The starting design is a nanobody modelled against a ribosomal subunit interface protein from a Candidatus Parcubacteria bacterium, possibly just one domain of it.

Target: MKIKFEKKYLNINPEQFMQREAGYAHIHSHHTNKYSFVRRMTRDHYPRFHVYVKSNDEMIEIDLHLDQKQTSYEGNHAHNAEYEGEQVEQEVARLKGLLNEIYKRQK

Starting nanobody: QVQLVESGGGLVQVGGSLRLSCVVSGSISNFYWMGWYRQAPGKRREMVADITGESTTDYAGSVKGRFTISRDNAKKTSYLQMNNVKPEDTGVYYCRLIGSRVYWGQGTQVTVSS

This is the structural model for those sequences.
Amino acid sequence: MKIKFEKKYLNINPEQFMQREAGYAHIHSHHTNKYSFVRRMTRDHYPRFHVYVKSNDEMIEIDLHLDQKQTSYEGNHAHNAEYEGEQVEQEVARLKGLLNEIYKRQK
Amino acid sequence: QVQLVESGGGLVQVGGSLRLSCVVSGSISNFYWMGWYRQAPGKRREMVADITGESTTDYAGSVKGRFTISRDNAKKTSYLQMNNVKPEDTGVYYCRLIGSRVYWGQGTQVTVSS
Repeated sequence: MKIKFEKKYLNINPEQFMQREAGYAHIHSHHTNKYSFVRRMTRDHYPRFHVYVKSNDEMIEIDLHLDQKQTSYEGNHAHNAEYEGEQVEQEVARLKGLLNEIYKRQK
Repeated sequence: QVQLVESGGGLVQVGGSLRLSCVVSGSISNFYWMGWYRQAPGKRREMVADITGESTTDYAGSVKGRFTISRDNAKKTSYLQMNNVKPEDTGVYYCRLIGSRVYWGQGTQVTVSS
């Protein structure tokens, strides 16, 4: 599920947002050679929220999914239509609320 | 107090069109998230469309190319244009706003009939 917004409305550093505001840990995947962000839902390693960020001169994109459990395949997304849909939507709403609070502070 | 009021629901024939409106009342910031959700009988509420700013949109795969979300910031109103409706589009449509809190409207019924 994606959160997209224009920098003209809210210009932030998405890596700092994910770590400092949203409470995500920064990780690196050796197979994809990509950096991403994770937040555990429990004290167990899974399930966890997993985020990739993209940014250009005009736009910021936060792409979120839920990893239900560790798999033998790198980059697998856990798909459970009912729990993943609701939990992902709730976390997206939480992140959108945090972005709104940052907007209010910058004014 | 922020309130969301949906309107424009009703009966529509398969292949027809319908436009839903959501008016925001109360004091809100200039930066907020608008979305449309729907709930069919016996199903969970699902995202239909989301909009940020004037034109940054996202859609559920089931409605892409048929539905269009838009907003008029001066009127604090969001619109969902529903074209080429199908029986599976039947349900209660909810407007949602995320600002400092999450707000939901009461919903408007859309019924697609043959």

Residues are numbered sequentially along each chain, not by an antibody scheme. The nanobody straddles a target strand and helix. In CDR1, F31 rests against target Y9, L10, L99, N100 and Y103, while W33 lies among target I3, F5, K96 and L99. CDR2 runs along the strand at target K4 and F5, and its D50 forms a salt bridge with target K96. In CDR3, I98 meets the helix at target A93 and K96.

Every structure, gain, loss and tie described here is a computational estimate, not a measurement. Each trial mutates the reference, meaning the leading design at that point, and is compared with it.

## Trial 1

Q: What does E54G+G99Y do to the starting nanobody?

A: It is predicted to bind much better and becomes the reference. Binder Y99 reaches target K104, beyond the glycine's reach, while position 54 stays peripheral. CDR1 also rearranges: F31 leaves target L10 and loosens from N100, as Y32 gains target F5 and a hydrogen bond to the E6 backbone. Neither mutation can be credited alone.

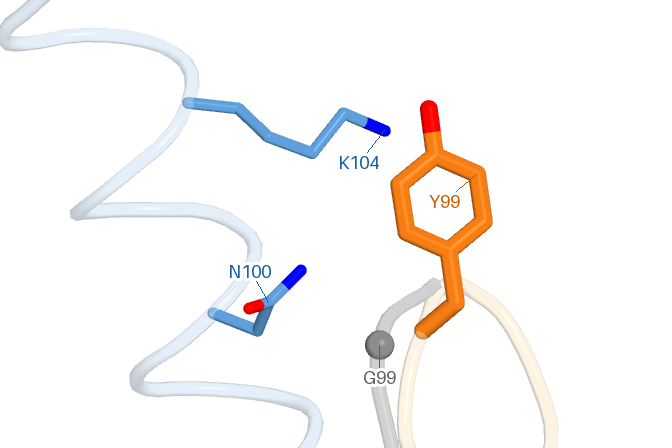
G99Y near target N100 and K104, with the old side chain gray, the new one orange and target residues blue. The close-ups each come from a single predicted structure, whose polar contacts are dashed; the discussion ignores those that don't recur across predictions.

## Trial 2

Q: How does N30I+I98Q fare?

A: The pair is predicted to be helpful and is carried forward. Binder I30 keeps its contacts with target N100, Y103 and K104 and adds K107. Q98 still lies against target A93 and K96, but its amide can hydrogen-bond to the A93 backbone, which isoleucine's side chain cannot. Binder W33 and Y99 also gain hydrogen bonds, to the target's K4 backbone and K104 respectively.

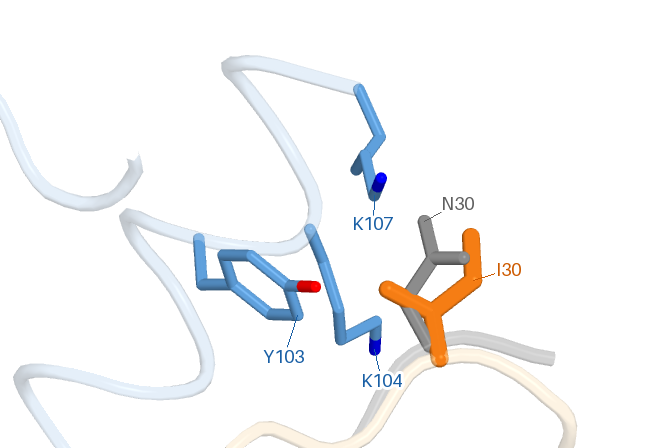
N30I beside target Y103, K104 and K107.

## Trial 3

Q: What happens with I30H+F31S?

A: The change is predicted to be harmless but no improvement, so the reference stays. Binder H30 reproduces isoleucine's contacts, including the backbone hydrogen bond to target N100. F31 only grazes target N100 and Y103 in this reference, which may explain why serine can replace it.

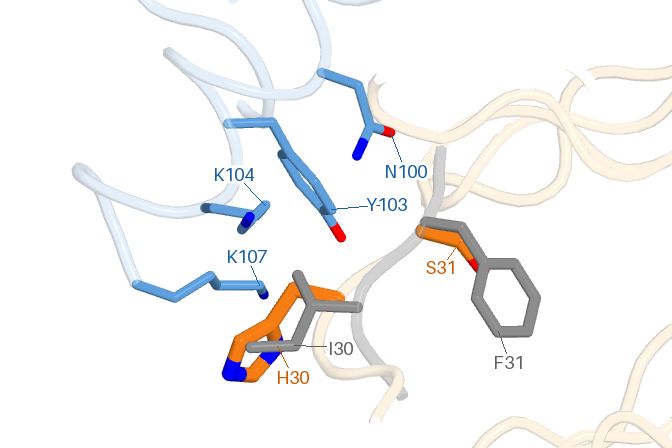
I30H+F31S with target N100, Y103, K104 and K107.

## Trial 4

Q: What is the effect of I30T+W33D?

A: This variant is predicted to bind much worse, in a different pose. Binder T30 trades its old partners for a hydrogen bond to target Y9. D33 makes no lasting contact, whereas tryptophan lay among target I3, F5, K96 and L99. A small, charged side chain probably suits this largely hydrophobic patch poorly.

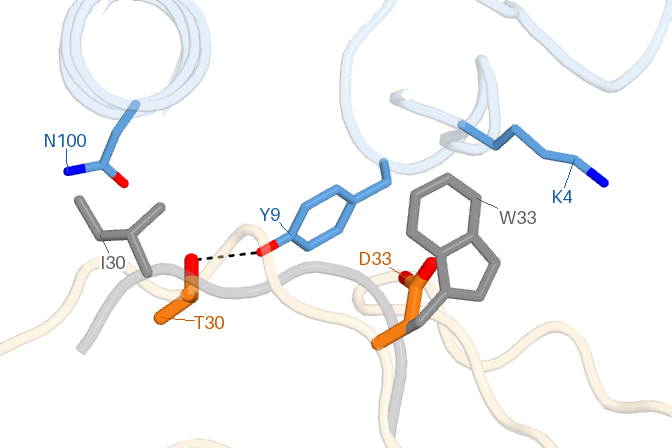
I30T+W33D near target K4, Y9 and N100, with the old binder laid onto the new pose.

## Trial 5

Q: Does Y32F+R96I change the picture?

A: It is predicted to be neutral and is not kept. Binder F32 retains the contacts with target F5, Y9, L10 and Y103 but loses tyrosine's hydrogen bonds to E6. R96I removes a positive charge near target K96 without adding a stable contact. Either both mutations matter little or their effects cancel.

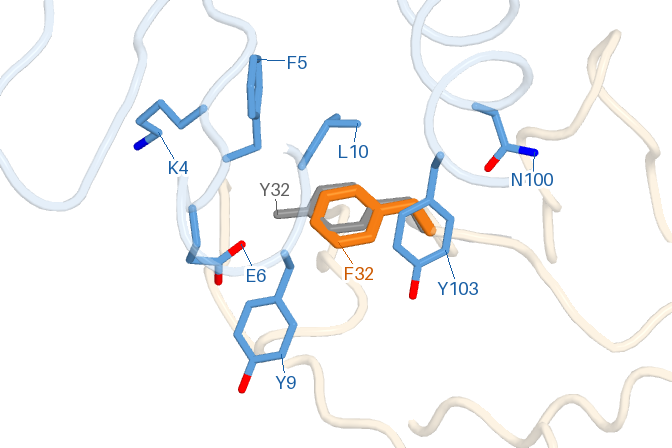
Y32F among target F5, E6, Y9, L10 and Y103.

## Trial 6

Q: What about Y32S+D58K?

A: The pair is predicted to be very harmful, leaving no reliable model of the complex. Serine removes the binder ring that met target F5, Y9, L10 and Y103. D58K replaces a salt-bridge partner of target K4 with a like charge. Either could account for the loss.

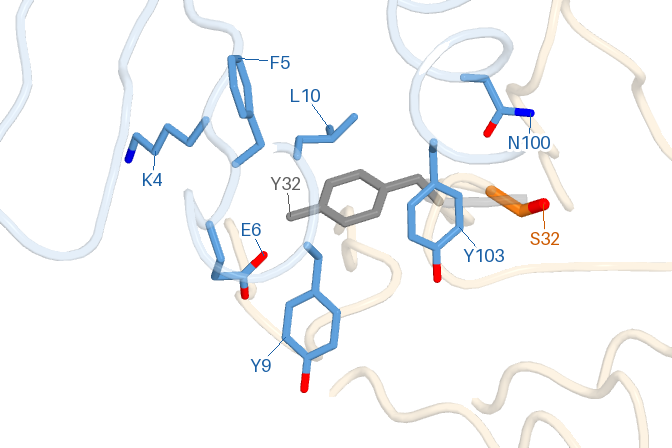
Y32S laid onto the earlier design's pose, near target F5, Y9, L10 and Y103.

## Trial 7

Q: Where does I30W+G54V lead?

A: The nanobody is predicted to bind far worse. Its W30 keeps isoleucine's partners, and V54 now touches target Y9. Binder T56 loses target M59, and Q98 fits less closely against target A93. The added bulk may shift the loops, but these modest changes hardly explain so large a drop.

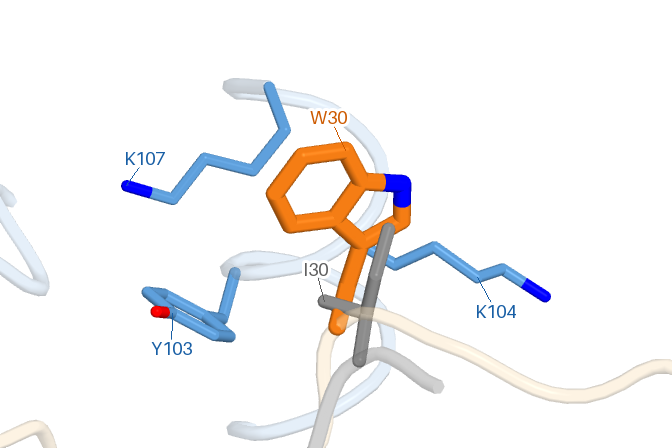
I30W beside target Y103, K104 and K107.

## Trial 8

Q: How does D58F+S100G compare?

A: It is predicted to bind worse. Binder F58 leans against target K4 but cannot form aspartate's salt bridge. G100, like serine, only brushes target G97 and E101, so the lost charge pair is the likelier cause.

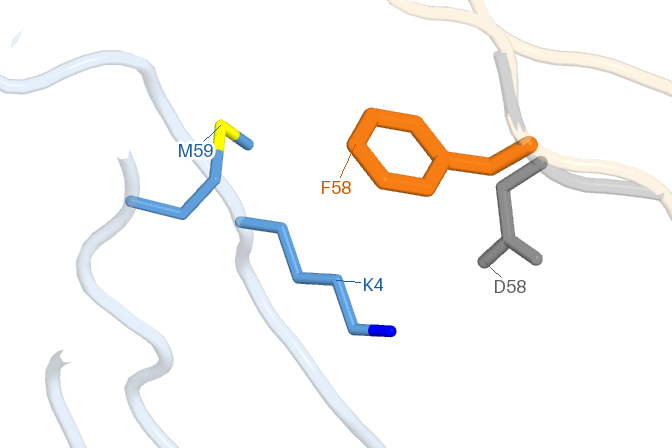
D58F with target K4 and M59.

## Trial 9

Q: What follows from W33I+G54Y?

A: The mutations are predicted to be strongly harmful, and the binder's placement becomes uncertain. Isoleucine is hydrophobic but lacks the broad ring and NH with which binder W33 covered target I3 and F5 and bonded to the K4 backbone. Y54 may also crowd the space near target E6 and Y9.

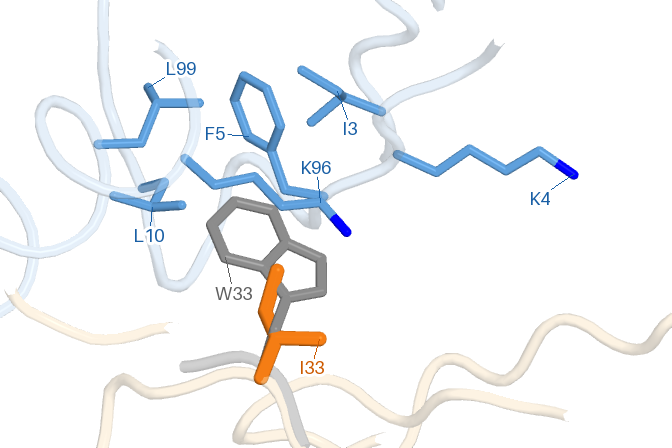
W33I laid onto the earlier design's pose, near target I3, K4, F5 and K96.

## Trial 10

Q: What does Y32G+S100Y bring?

A: This design is predicted to bind much worse, with no dependable docking. As in trial 6, the binder loses the ring facing target F5, Y9 and L10, suggesting that this reference relies on it. A bulky Y100 near target G97 and E101 could also contribute.

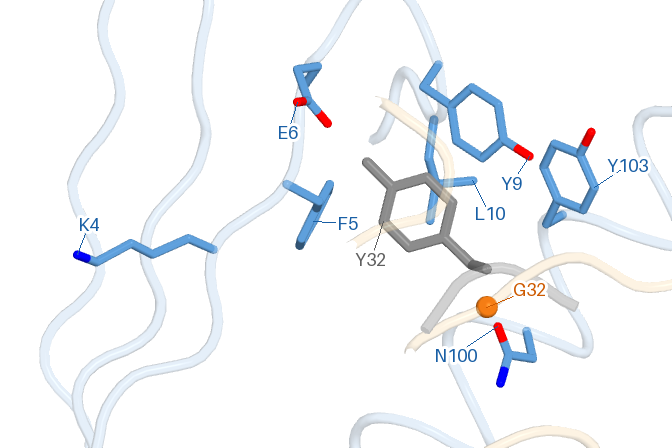
Y32G with target F5, Y9, L10 and Y103.

## Trial 11

Q: How does I30W+S100P turn out?

A: The combination is predicted to be harmful. Binder P100 sits closer to target E101 than serine did, but Y99 loses its hydrogen bond to target K104. W30 again adds no new partner. Both variants carrying it fall behind, although neither isolates it.

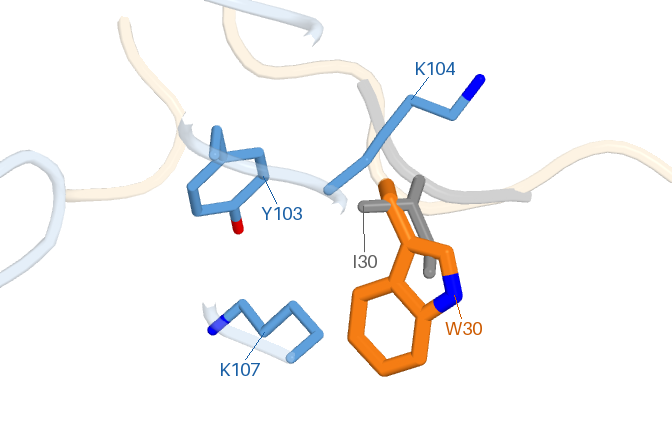
I30W next to target Y103, K104 and K107.

## Trial 12

Q: What comes of W33I+Q98F?

A: It is predicted to bind far worse, and no convincing complex emerges. The binder again gives up W33's ring, and F98 cannot supply glutamine's hydrogen bond to the target A93 backbone. Every replacement of W33 has accompanied a large loss, though always alongside another mutation.

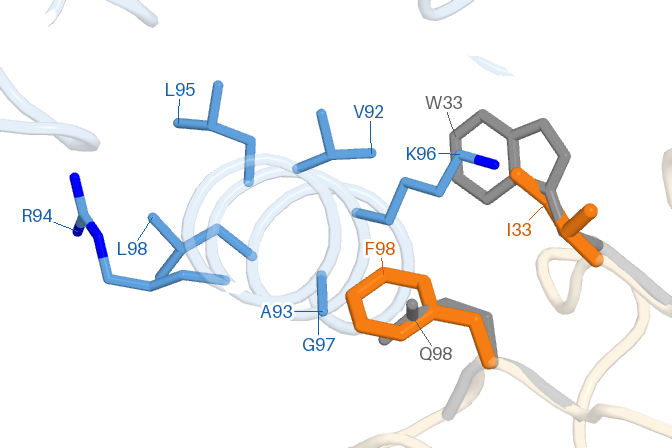
W33I+Q98F laid onto the earlier design's pose, near target A93, K96 and G97.

## Trial 13

Q: Does Y99W+S100K make a difference?

A: The variant is predicted to bind about as well, and the reference is unchanged. Binder W99 still meets target K104, without tyrosine's hydrogen bond. K100 reaches target E101 but forms no salt bridge. The added contact may offset the lost bond, or neither may matter much.

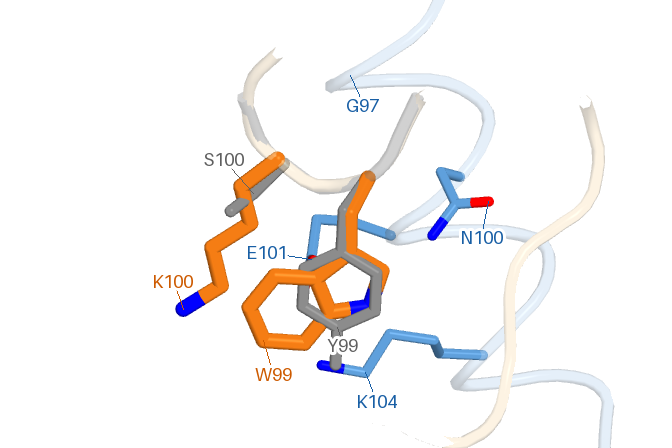
Y99W+S100K with target G97, N100, E101 and K104.

## Trial 14

Q: What is the result of F31K+S55D?

A: The pair is predicted to be very harmful, with no trustworthy binding position. Binder F31 and S55 touched the target only lightly, so lost contacts explain little. D55 might repel nearby target E6, and a charged K31 might unsettle CDR1.

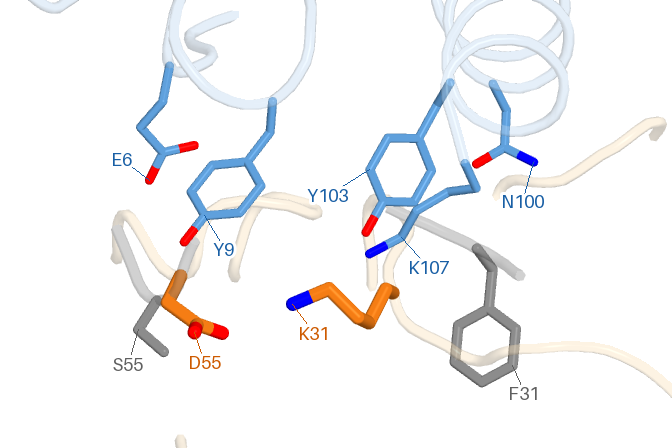
F31K+S55D laid onto the earlier design's pose, near target E6, Y9, N100 and Y103.

## Trial 15

Q: And F31L+T52V?

A: This nanobody is predicted to bind much worse and cannot be placed reliably. Valine resembles threonine in size but lacks the hydroxyl through which binder T52 can hydrogen-bond to target E6. Position 31 lies at the edge of target N100 and Y103 and accepted serine earlier, so T52V is the stronger suspect, though unproven.

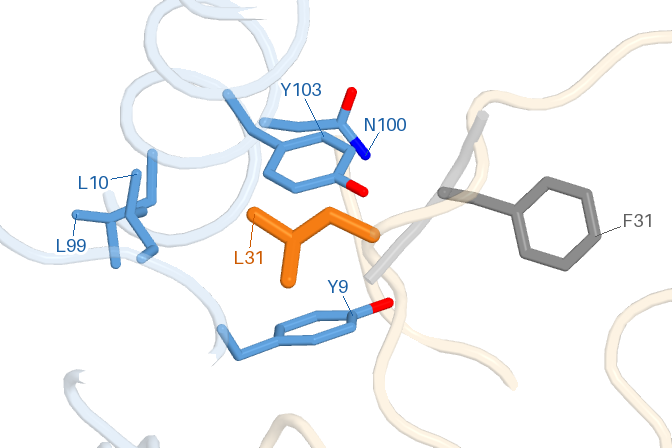
F31L near target Y9, L10, L99, N100 and Y103.

## Trial 16

Q: What does Y99G+S100P do?

A: It is predicted to bind better and becomes the reference. Restoring binder G99 gives up target K104, while P100 settles against target N100 and E101. CDR1 shifts too: I30 leaves target N100, Y103 and K104 for Y9, and F31 gains F5 and Y9. Proline accompanied a loss in trial 11, so its value may depend on context, perhaps on a flexible glycine beside it.

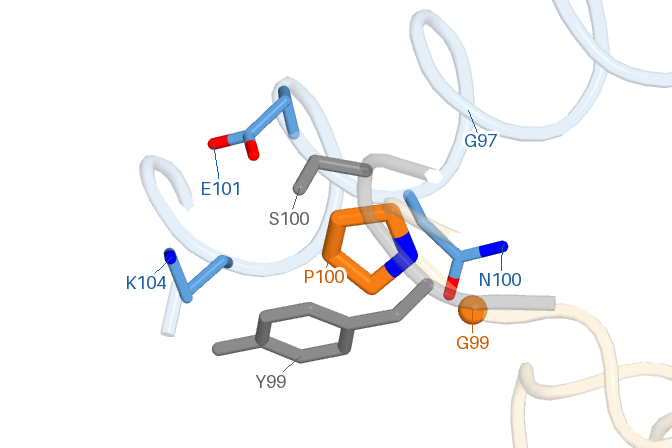
Y99G+S100P with target G97, N100, E101 and K104.

## Trial 17

Q: How does Q98V+P100S fare?

A: The change is predicted to be harmful and is dropped. Binder V98 keeps target K96 but loses A93 and its backbone hydrogen bond. S100 merely skims target E101, and the CDR1 shift reverses. The loss could come from either position.

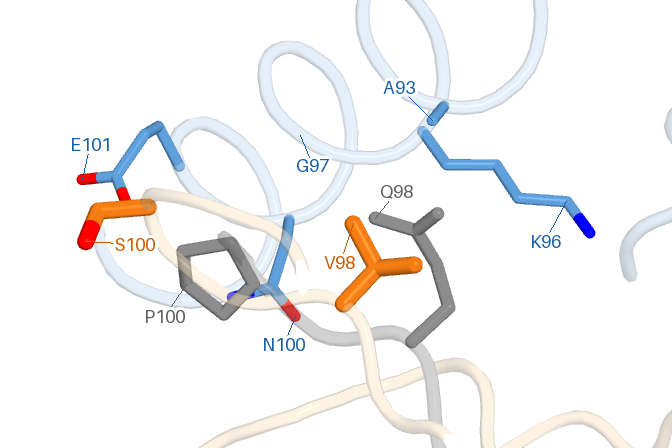
Q98V+P100S near target A93, K96, N100 and E101.

## What the target favors

The best design comes from trial 16. It differs from the start by N30I+E54G+I98Q+S100P and is predicted to bind much better, with a confidently modelled interface.

Final nanobody: QVQLVESGGGLVQVGGSLRLSCVVSGSISIFYWMGWYRQAPGKRREMVADITGGSTTDYAGSVKGRFTISRDNAKKTSYLQMNNVKPEDTGVYYCRLQGPRVYWGQGTQVTVSS

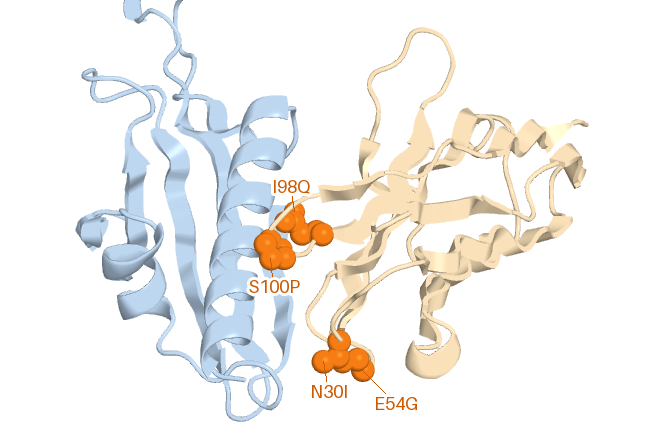
The whole final complex, with the target pale blue, the binder pale orange and side chains that differ from the start as orange spheres.

Because mutations came in pairs, individual roles remain inferences. The predictions favor aromatic cover between the target's strand and helix: binder W33 against target I3, F5 and K96, and a CDR1 ring against target F5, Y9, L10 and Y103. Binder Y32 supplies that ring in the intermediate designs, and F31 does so in the final one.

Around this core, they favor acidic binder D50 and D58 opposite target K96 and K4, threonine at 52 beside the strand, and glycine at 54, whose backbone hydrogen-bonds to target Y9. Along the helix, they favor binder Q98 bonding to the target A93 backbone, and G99 followed by P100 against target N100 and E101.

The predictions argue against shrinking binder Y32 or W33, removing the negative charge at 58, or adding bulk at 54. Tryptophan at 30 and an acid at 55, near target E6, also appear only in designs predicted to bind worse.